User: The target is a YbaK/aminoacyl-tRNA synthetase-associated domain-containing protein from the Patescibacteria group.

Target sequence: MPIPKSLLSFLDKRKIKYETLKHRIVYTAYDKAATLGLKPQQVAKTIIVNLDKKDHVLGLIPANKNLDKKKLMALINKQRQKAKLPNHKKIDFADEKWMKKTLKGIKLGATPAFGILYKLPTFIDSALANQPKIIINAGDYQNSFKIAPSSLFKLDKNAIKGSFSQAKK

Starting binder: GMETAANVLRIGYIRSINRDMAKHFLSSNPGDPAIFQRYKNNVLEILEDGKHFSPDEEEYEEAIEAVEKMDQEEFIELMRRV

Computed backbone of the complex, before any changes:
Amino acid sequence: MPIPKSLLSFLDKRKIKYETLKHRIVYTAYDKAATLGLKPQQVAKTIIVNLDKKDHVLGLIPANKNLDKKKLMALINKQRQKAKLPNHKKIDFADEKWMKKTLKGIKLGATPAFGILYKLPTFIDSALANQPKIIINAGDYQNSFKIAPSSLFKLDKNAIKGSFSQAKK
Amino acid sequence: GMETAANVLRIGYIRSINRDMAKHFLSSNPGDPAIFQRYKNNVLEILEDGKHFSPDEEEYEEAIEAVEKMDQEEFIELMRRV
Repeated sequence: MPIPKSLLSFLDKRKIKYETLKHRIVYTAYDKAATLGLKPQQVAKTIIVNLDKKDHVLGLIPANKNLDKKKLMALINKQRQKAKLPNHKKIDFADEKWMKKTLKGIKLGATPAFGILYKLPTFIDSALANQPKIIINAGDYQNSFKIAPSSLFKLDKNAIKGSFSQAKK
Repeated sequence: GMETAANVLRIGYIRSINRDMAKHFLSSNPGDPAIFQRYKNNVLEILEDGKHFSPDEEEYEEAIEAVEKMDQEEFIELMRRV
């Protein structure tokens, strides 16, 4: 399955420097790191959450960490307070049915870090944002992008850098 | 044990990726020890990620413990049930 043309066009039209990587099928970011001979902290996990079964956001954390949902919720609510909106109270993984509707042309679990394409506010964990280059999903299980984290902020001026991951047990 | 792990994977965060992974494993020489370990590790990573969002953390912990102890034949059977 080739990388969706819409993803390539999105990057090219915005003059973003990126590299495409083709690899064997991988189902986890850890396996992707091993497959590519890279450190897990350079490889991103894309996580989509819902807030109170209403709003959705995209979070990006390194493969060697777990999501800290309390820290992510705190960052989300900080932005809501700036916009004079009430805090959300419950955070869950996005529903698969919702993802199938929203992420057309993308394999589930292979969502790229371009939340703006899907009207998703985007949060990028500092451990990834501080890397010189990172590996992100490219829409299927055999393709990836290699990109500077600064390019994600160039693509989405509203993306938020923050600390919302935790060490694996 | 086995049934708990199968249930968690069938109803987990992205059920369709779990089913795709299981089918790919079964078609990819599941008797090869390297293939077995690679996919077992994938399942453990998926369960660990799901545990952090589950309201039933104990069920995920039980599934993780079961998968950790599985030999190759047991893991093949798990993948058939997913």

All structures and binding outcomes here are computed predictions, not measurements.

The binder's Phe53 rests against target Val49, Leu67, Lys69, Ile91, Asp92 and Phe93. Does F53Y enhance binding?

Model: No, it reduces predicted binding. Of those contacts, Tyr53 keeps only Phe93. The added hydroxyl probably suits this largely nonpolar patch poorly, so the starting binder remains the working design.

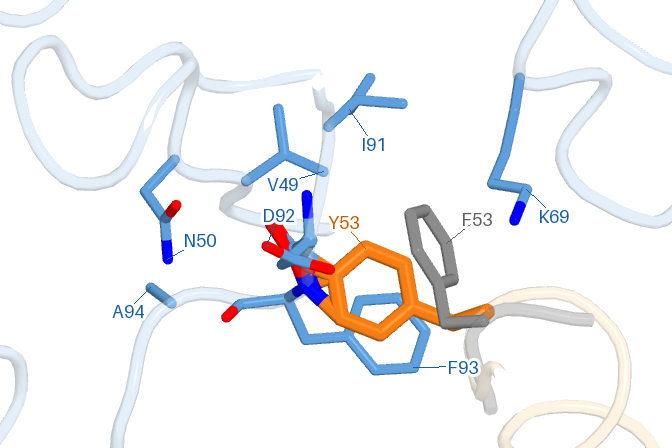
F53Y near target Val49, Lys69, Ile91 and Phe93, with the old side chain gray, the new one orange and target residues blue. Only one of the repeated predictions is pictured each time, with dashes for its possible hydrogen bonds; the text follows the consensus of the predictions, so the two can differ.

User: Binder Ile17, in helix 2, touches target Tyr27 and Tyr141. Does I17H weaken binding?

Model: No, it is predicted to strengthen it. His17 keeps both contacts, reaches target Gly109 and hydrogen-bonds to the Tyr27 backbone. Nearby, binder Asp20 gains bonds to target Lys107 and Tyr141. Histidine likely helps by adding a polar bond while preserving packing. I17H joins the working design.

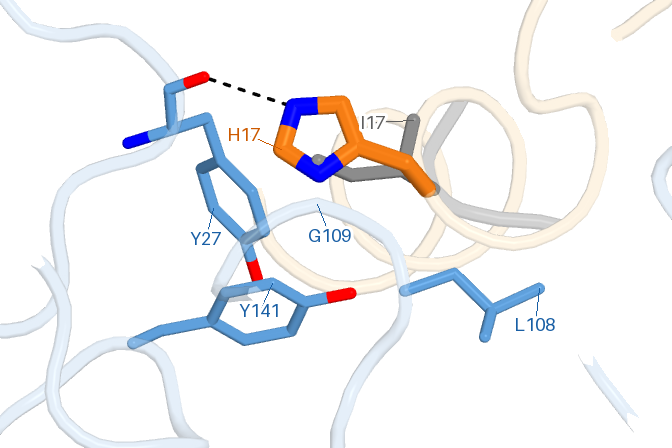
I17H with target Tyr27, Leu108, Gly109 and Tyr141.

User: In binder helix 3, Glu45 touches target Thr28 and Tyr30 and forms a salt bridge with Lys168, while binder Glu48 hydrogen-bonds to target Asn66. Tell me whether E45K with E48R binds better or worse than the working design.

Model: Far worse, by prediction, and the pair is dropped. The binder cannot be placed reliably, so its new contacts are unknown. Positive charges may be repelled by target Lys45 and Lys168, but neither substitution can be blamed individually.

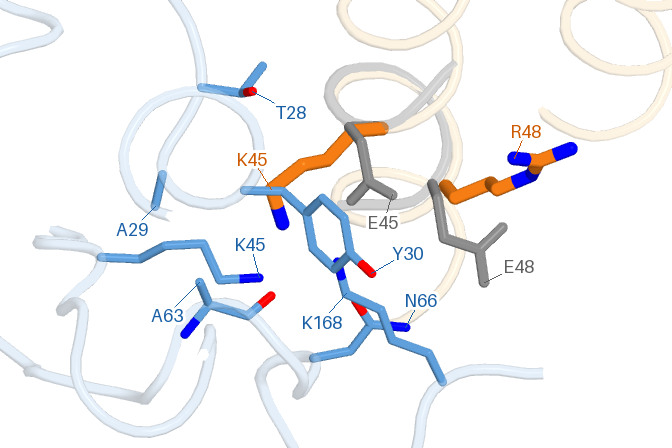
E45K and E48R laid onto the earlier design's pose, near target Thr28, Lys45, Asn66 and Lys168.

User: E45D shortens the binder side chain that pairs with target Lys168. In your opinion, does it push affinity up or down?

Model: Neither direction, the prediction suggests. Asp45 still touches target Thr28 and Tyr30 but loses the salt bridge, which therefore seems dispensable. The working design keeps Glu45.

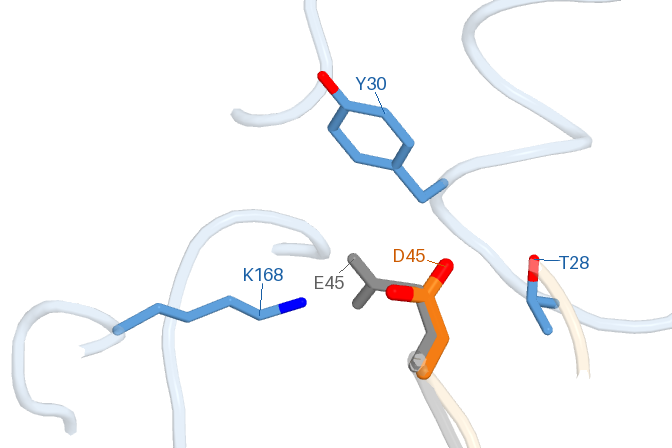
E45D with target Thr28, Tyr30 and Lys168.

User: Binder Arg15, in helix 2, meets target Glu96 through a backbone hydrogen bond and a salt bridge. What does R15K do to affinity?

Model: Nothing meaningful; predicted affinity holds steady. Lys15 loses the salt bridge but retains the backbone bond, which may be what matters here. Arg15 stays.

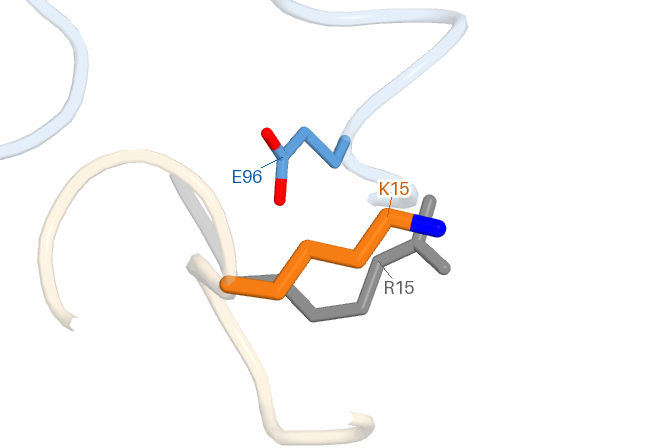
R15K beside target Glu96.

User: Binder Tyr13, in a loop, hydrogen-bonds to the backbone of target Ile48 and touches Phe93 and Met99. Binder Asp20, in helix 2, bonds with target Tyr27, Lys107 and Tyr141. Does Y13I with D20W enhance binding?

Model: No, it sharply reduces predicted binding. Ile13 touches only target Phe93, while Trp20 lies against target Ile25, Tyr27 and Tyr141. Both positions lose their polar bonds, and either loss could explain the drop. Neither substitution is kept.

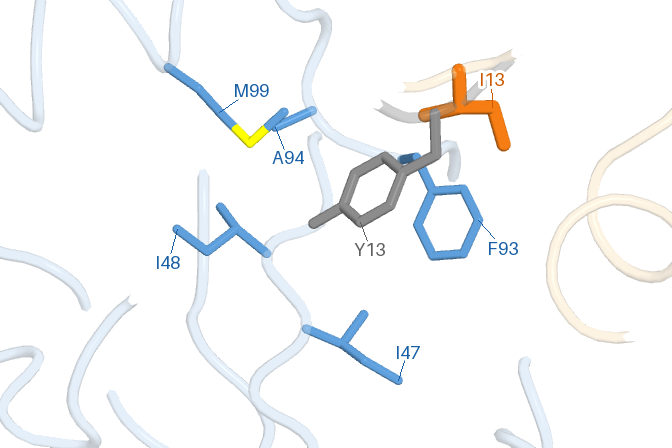
Y13I with target Ile48, Phe93 and Met99.

User: The binder's loop residue Ile14 sits against target Met99 and Leu108. Does I14L weaken binding?

Model: No, modelled binding strengthens, and I14L is carried forward. Leu14 only grazes target Glu96, Leu108 and Gly109, so its own contacts do not explain the gain. It may let its neighbors settle differently, since binder Ser16 gains a hydrogen bond to target Lys100.

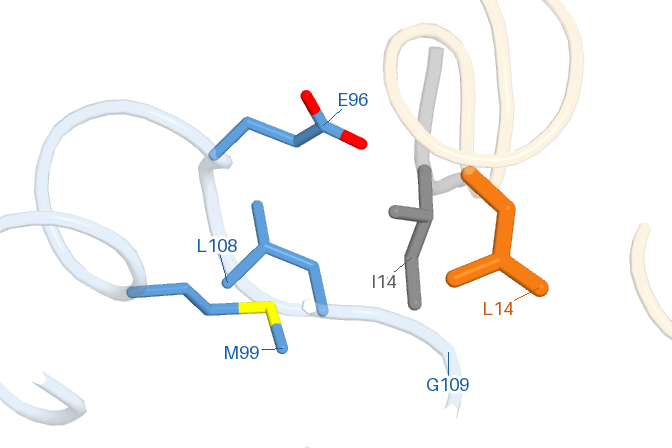
I14L with target Glu96, Met99, Leu108 and Gly109.

User: In binder helix 3, Asn42 hydrogen-bonds to target Thr28, and Phe53 now contacts target Ile47, Leu67 and Phe93. Tell me whether N42G with F53D leaves binding better or worse.

Model: Much worse in the prediction, so neither is kept. Gly42 scarcely reaches target Thr28, and Asp53 only brushes target Lys69. The lost hydrogen bond and lost nonpolar packing could both contribute.

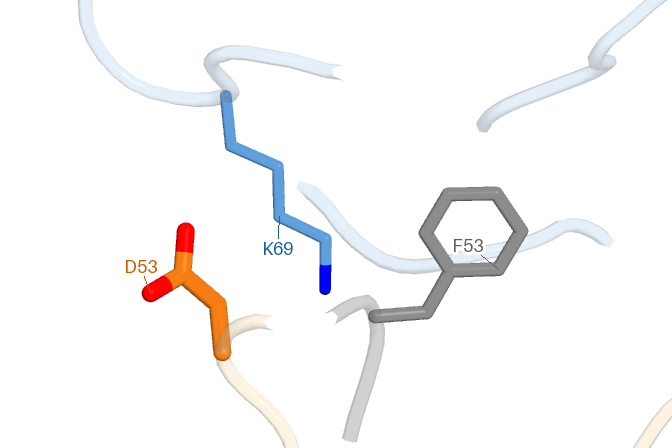
F53D near target Lys69, with the old binder laid onto the new pose.

User: Does F53D alone, replacing that same ring beside target Phe93, push affinity up or down?

Model: Down, as computed, and it is set aside. Asp53 hydrogen-bonds with target Lys69 but leaves the nonpolar patch and approaches the like charge of target Asp68, probably a poor trade. The double substitution fares worse, suggesting that N42G adds its own cost there.

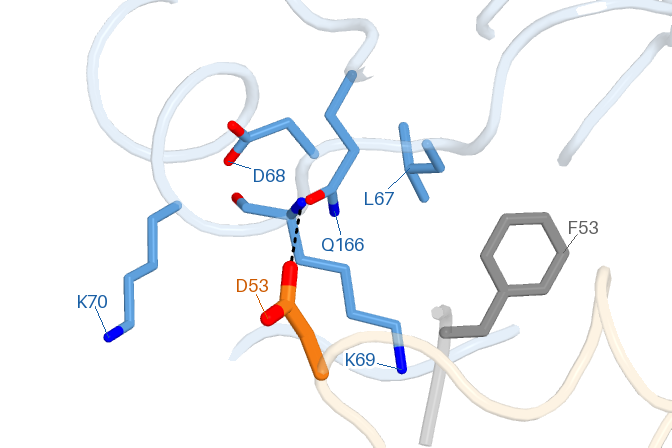
F53D near target Leu67, Asp68 and Lys69, with the old binder laid onto the new pose.

User: Binder Met21, in helix 2, leans on target Tyr27. What does M21R do to affinity?

Model: It greatly lowers predicted affinity. Arg21 still touches Tyr27, but binder Asp20 loses its bonds to target Lys107 and Tyr141. The new charge may disturb that neighboring network. Met21 stays.

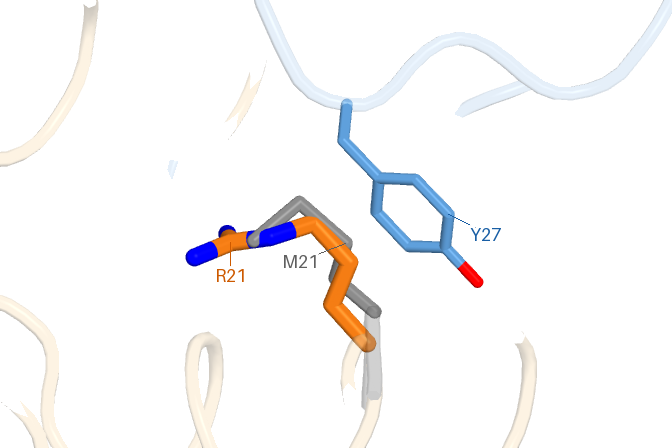
M21R beside target Tyr27.

User: Binder Glu48 hydrogen-bonds to target Asn66, and binder Phe53 covers target Ile47, Leu67 and Phe93. Does E48D with F53I enhance binding?

Model: Yes, it enhances predicted binding, and both enter the working design. Asp48 keeps the bond to target Asn66, and Ile53 sits against target Ile47 and Phe93. Smaller side chains of similar chemistry may fit more comfortably, though the contacts show no clear cause and the credit cannot be divided.

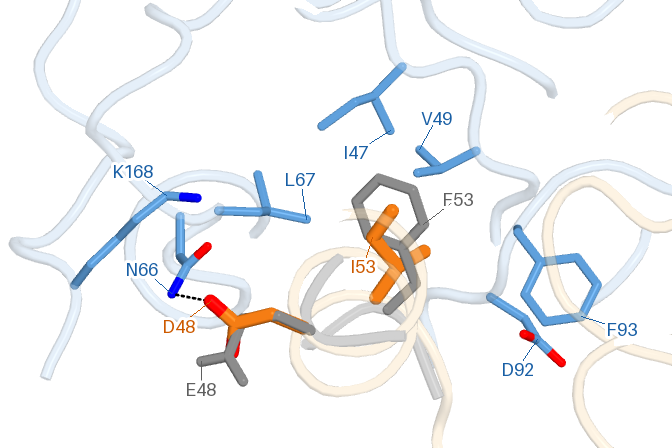
F53I and E48D with target Ile47, Asn66, Leu67 and Phe93.

User: Binder Arg15 now rests against target Glu96 while keeping its backbone bond. Does R15M weaken binding?

Model: No, predicted binding looks unaffected. Met15 makes both contacts too, so positive charge seems unnecessary here. The working design retains Arg15.

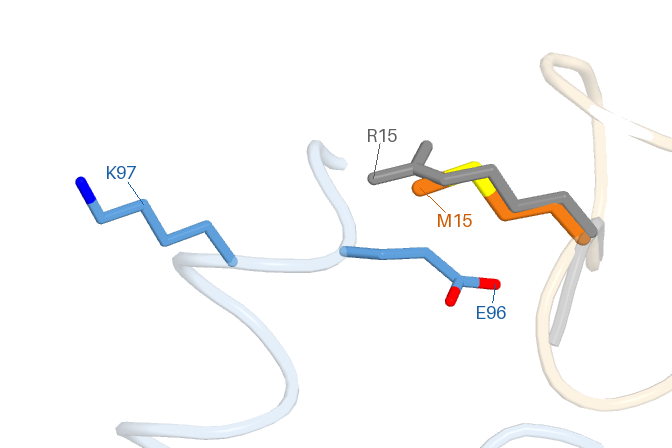
R15M with target Glu96 and Lys97.

User: Binder Ile53 touches target Ile47 and Phe93. Tell me whether I53R leaves binding better or worse.

Model: Far worse, as modelled, and it is not kept. Arg53 reaches the same residues, but likely pays for bringing charge onto a nonpolar surface close to target Lys69.

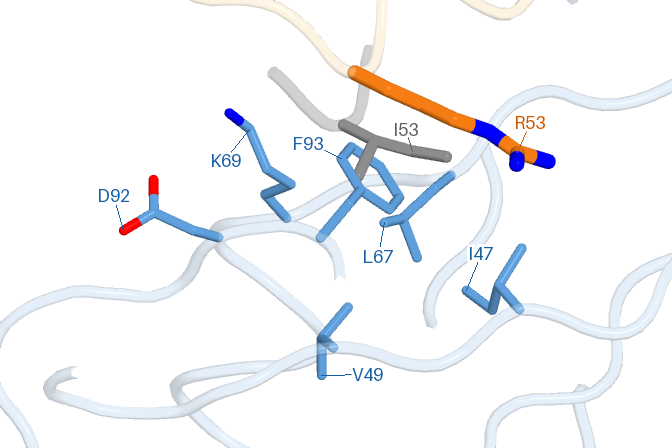
I53R with target Ile47, Val49, Lys69 and Phe93.

User: Would you expect I53K, at that same contact with target Ile47 and Phe93, to push affinity up or down?

Model: Down, by a large predicted margin. Lys53 holds only target Phe93. As with arginine, charge appears ill suited to this patch, and Ile53 stays.

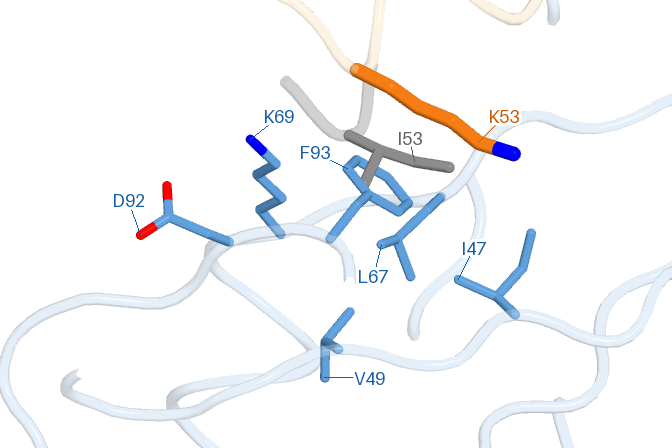
I53K with target Ile47, Val49, Lys69 and Phe93.

User: Binder Ile46, in helix 3, presses against target Thr28. What does I46D do to affinity?

Model: It lowers predicted affinity. Asp46 makes only glancing contact with target Tyr27 and Thr28, probably trading useful packing for a charge with no partner. Ile46 stays.

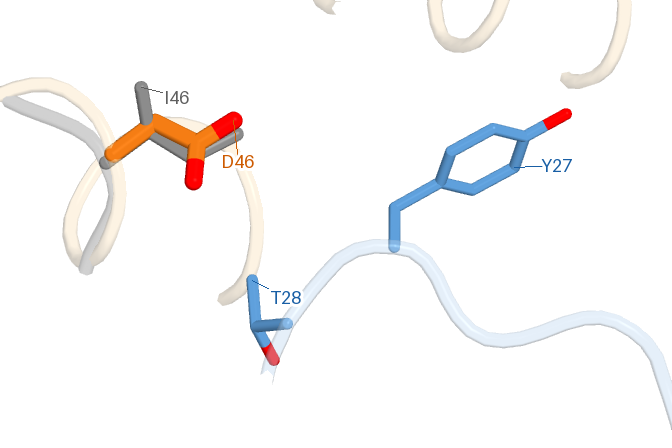
I46D with target Tyr27 and Thr28.

User: Which design is best overall, and what does this target want from a binder?

Model: The best carries I14L, I17H, E48D and F53I. It is predicted to bind far better than the starting binder, with a confidently modelled interface.

Its sequence: GMETAANVLRIGYLRSHNRDMAKHFLSSNPGDPAIFQRYKNNVLEILDDGKHISPDEEEYEEAIEAVEKMDQEEFIELMRRV

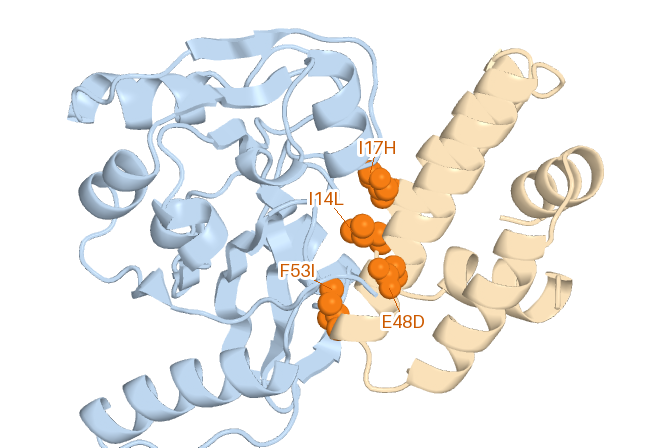
The final complex, with the target pale blue, the binder pale orange and side chains that differ from the start as orange spheres.

Around binder helix 2, the predictions favor histidine at 17, which both packs and hydrogen-bonds at target Tyr27, methionine over arginine at 21, and leucine over isoleucine at 14. Position 15 bonds through its backbone and accepts arginine, lysine or methionine. Binder Tyr13 and Asp20 seem worth keeping, though they are only replaced together.

Along helix 3, they favor a nonpolar side chain at 53 against target Ile47 and Phe93, with the best result from isoleucine there alongside aspartate at 48. Facing target Thr28, they favor isoleucine at 46, either acidic residue at 45 and probably asparagine at 42.

They argue against tyrosine or charge of either sign at 53, aspartate at 46, arginine at 21, and making 45 and 48 both positive.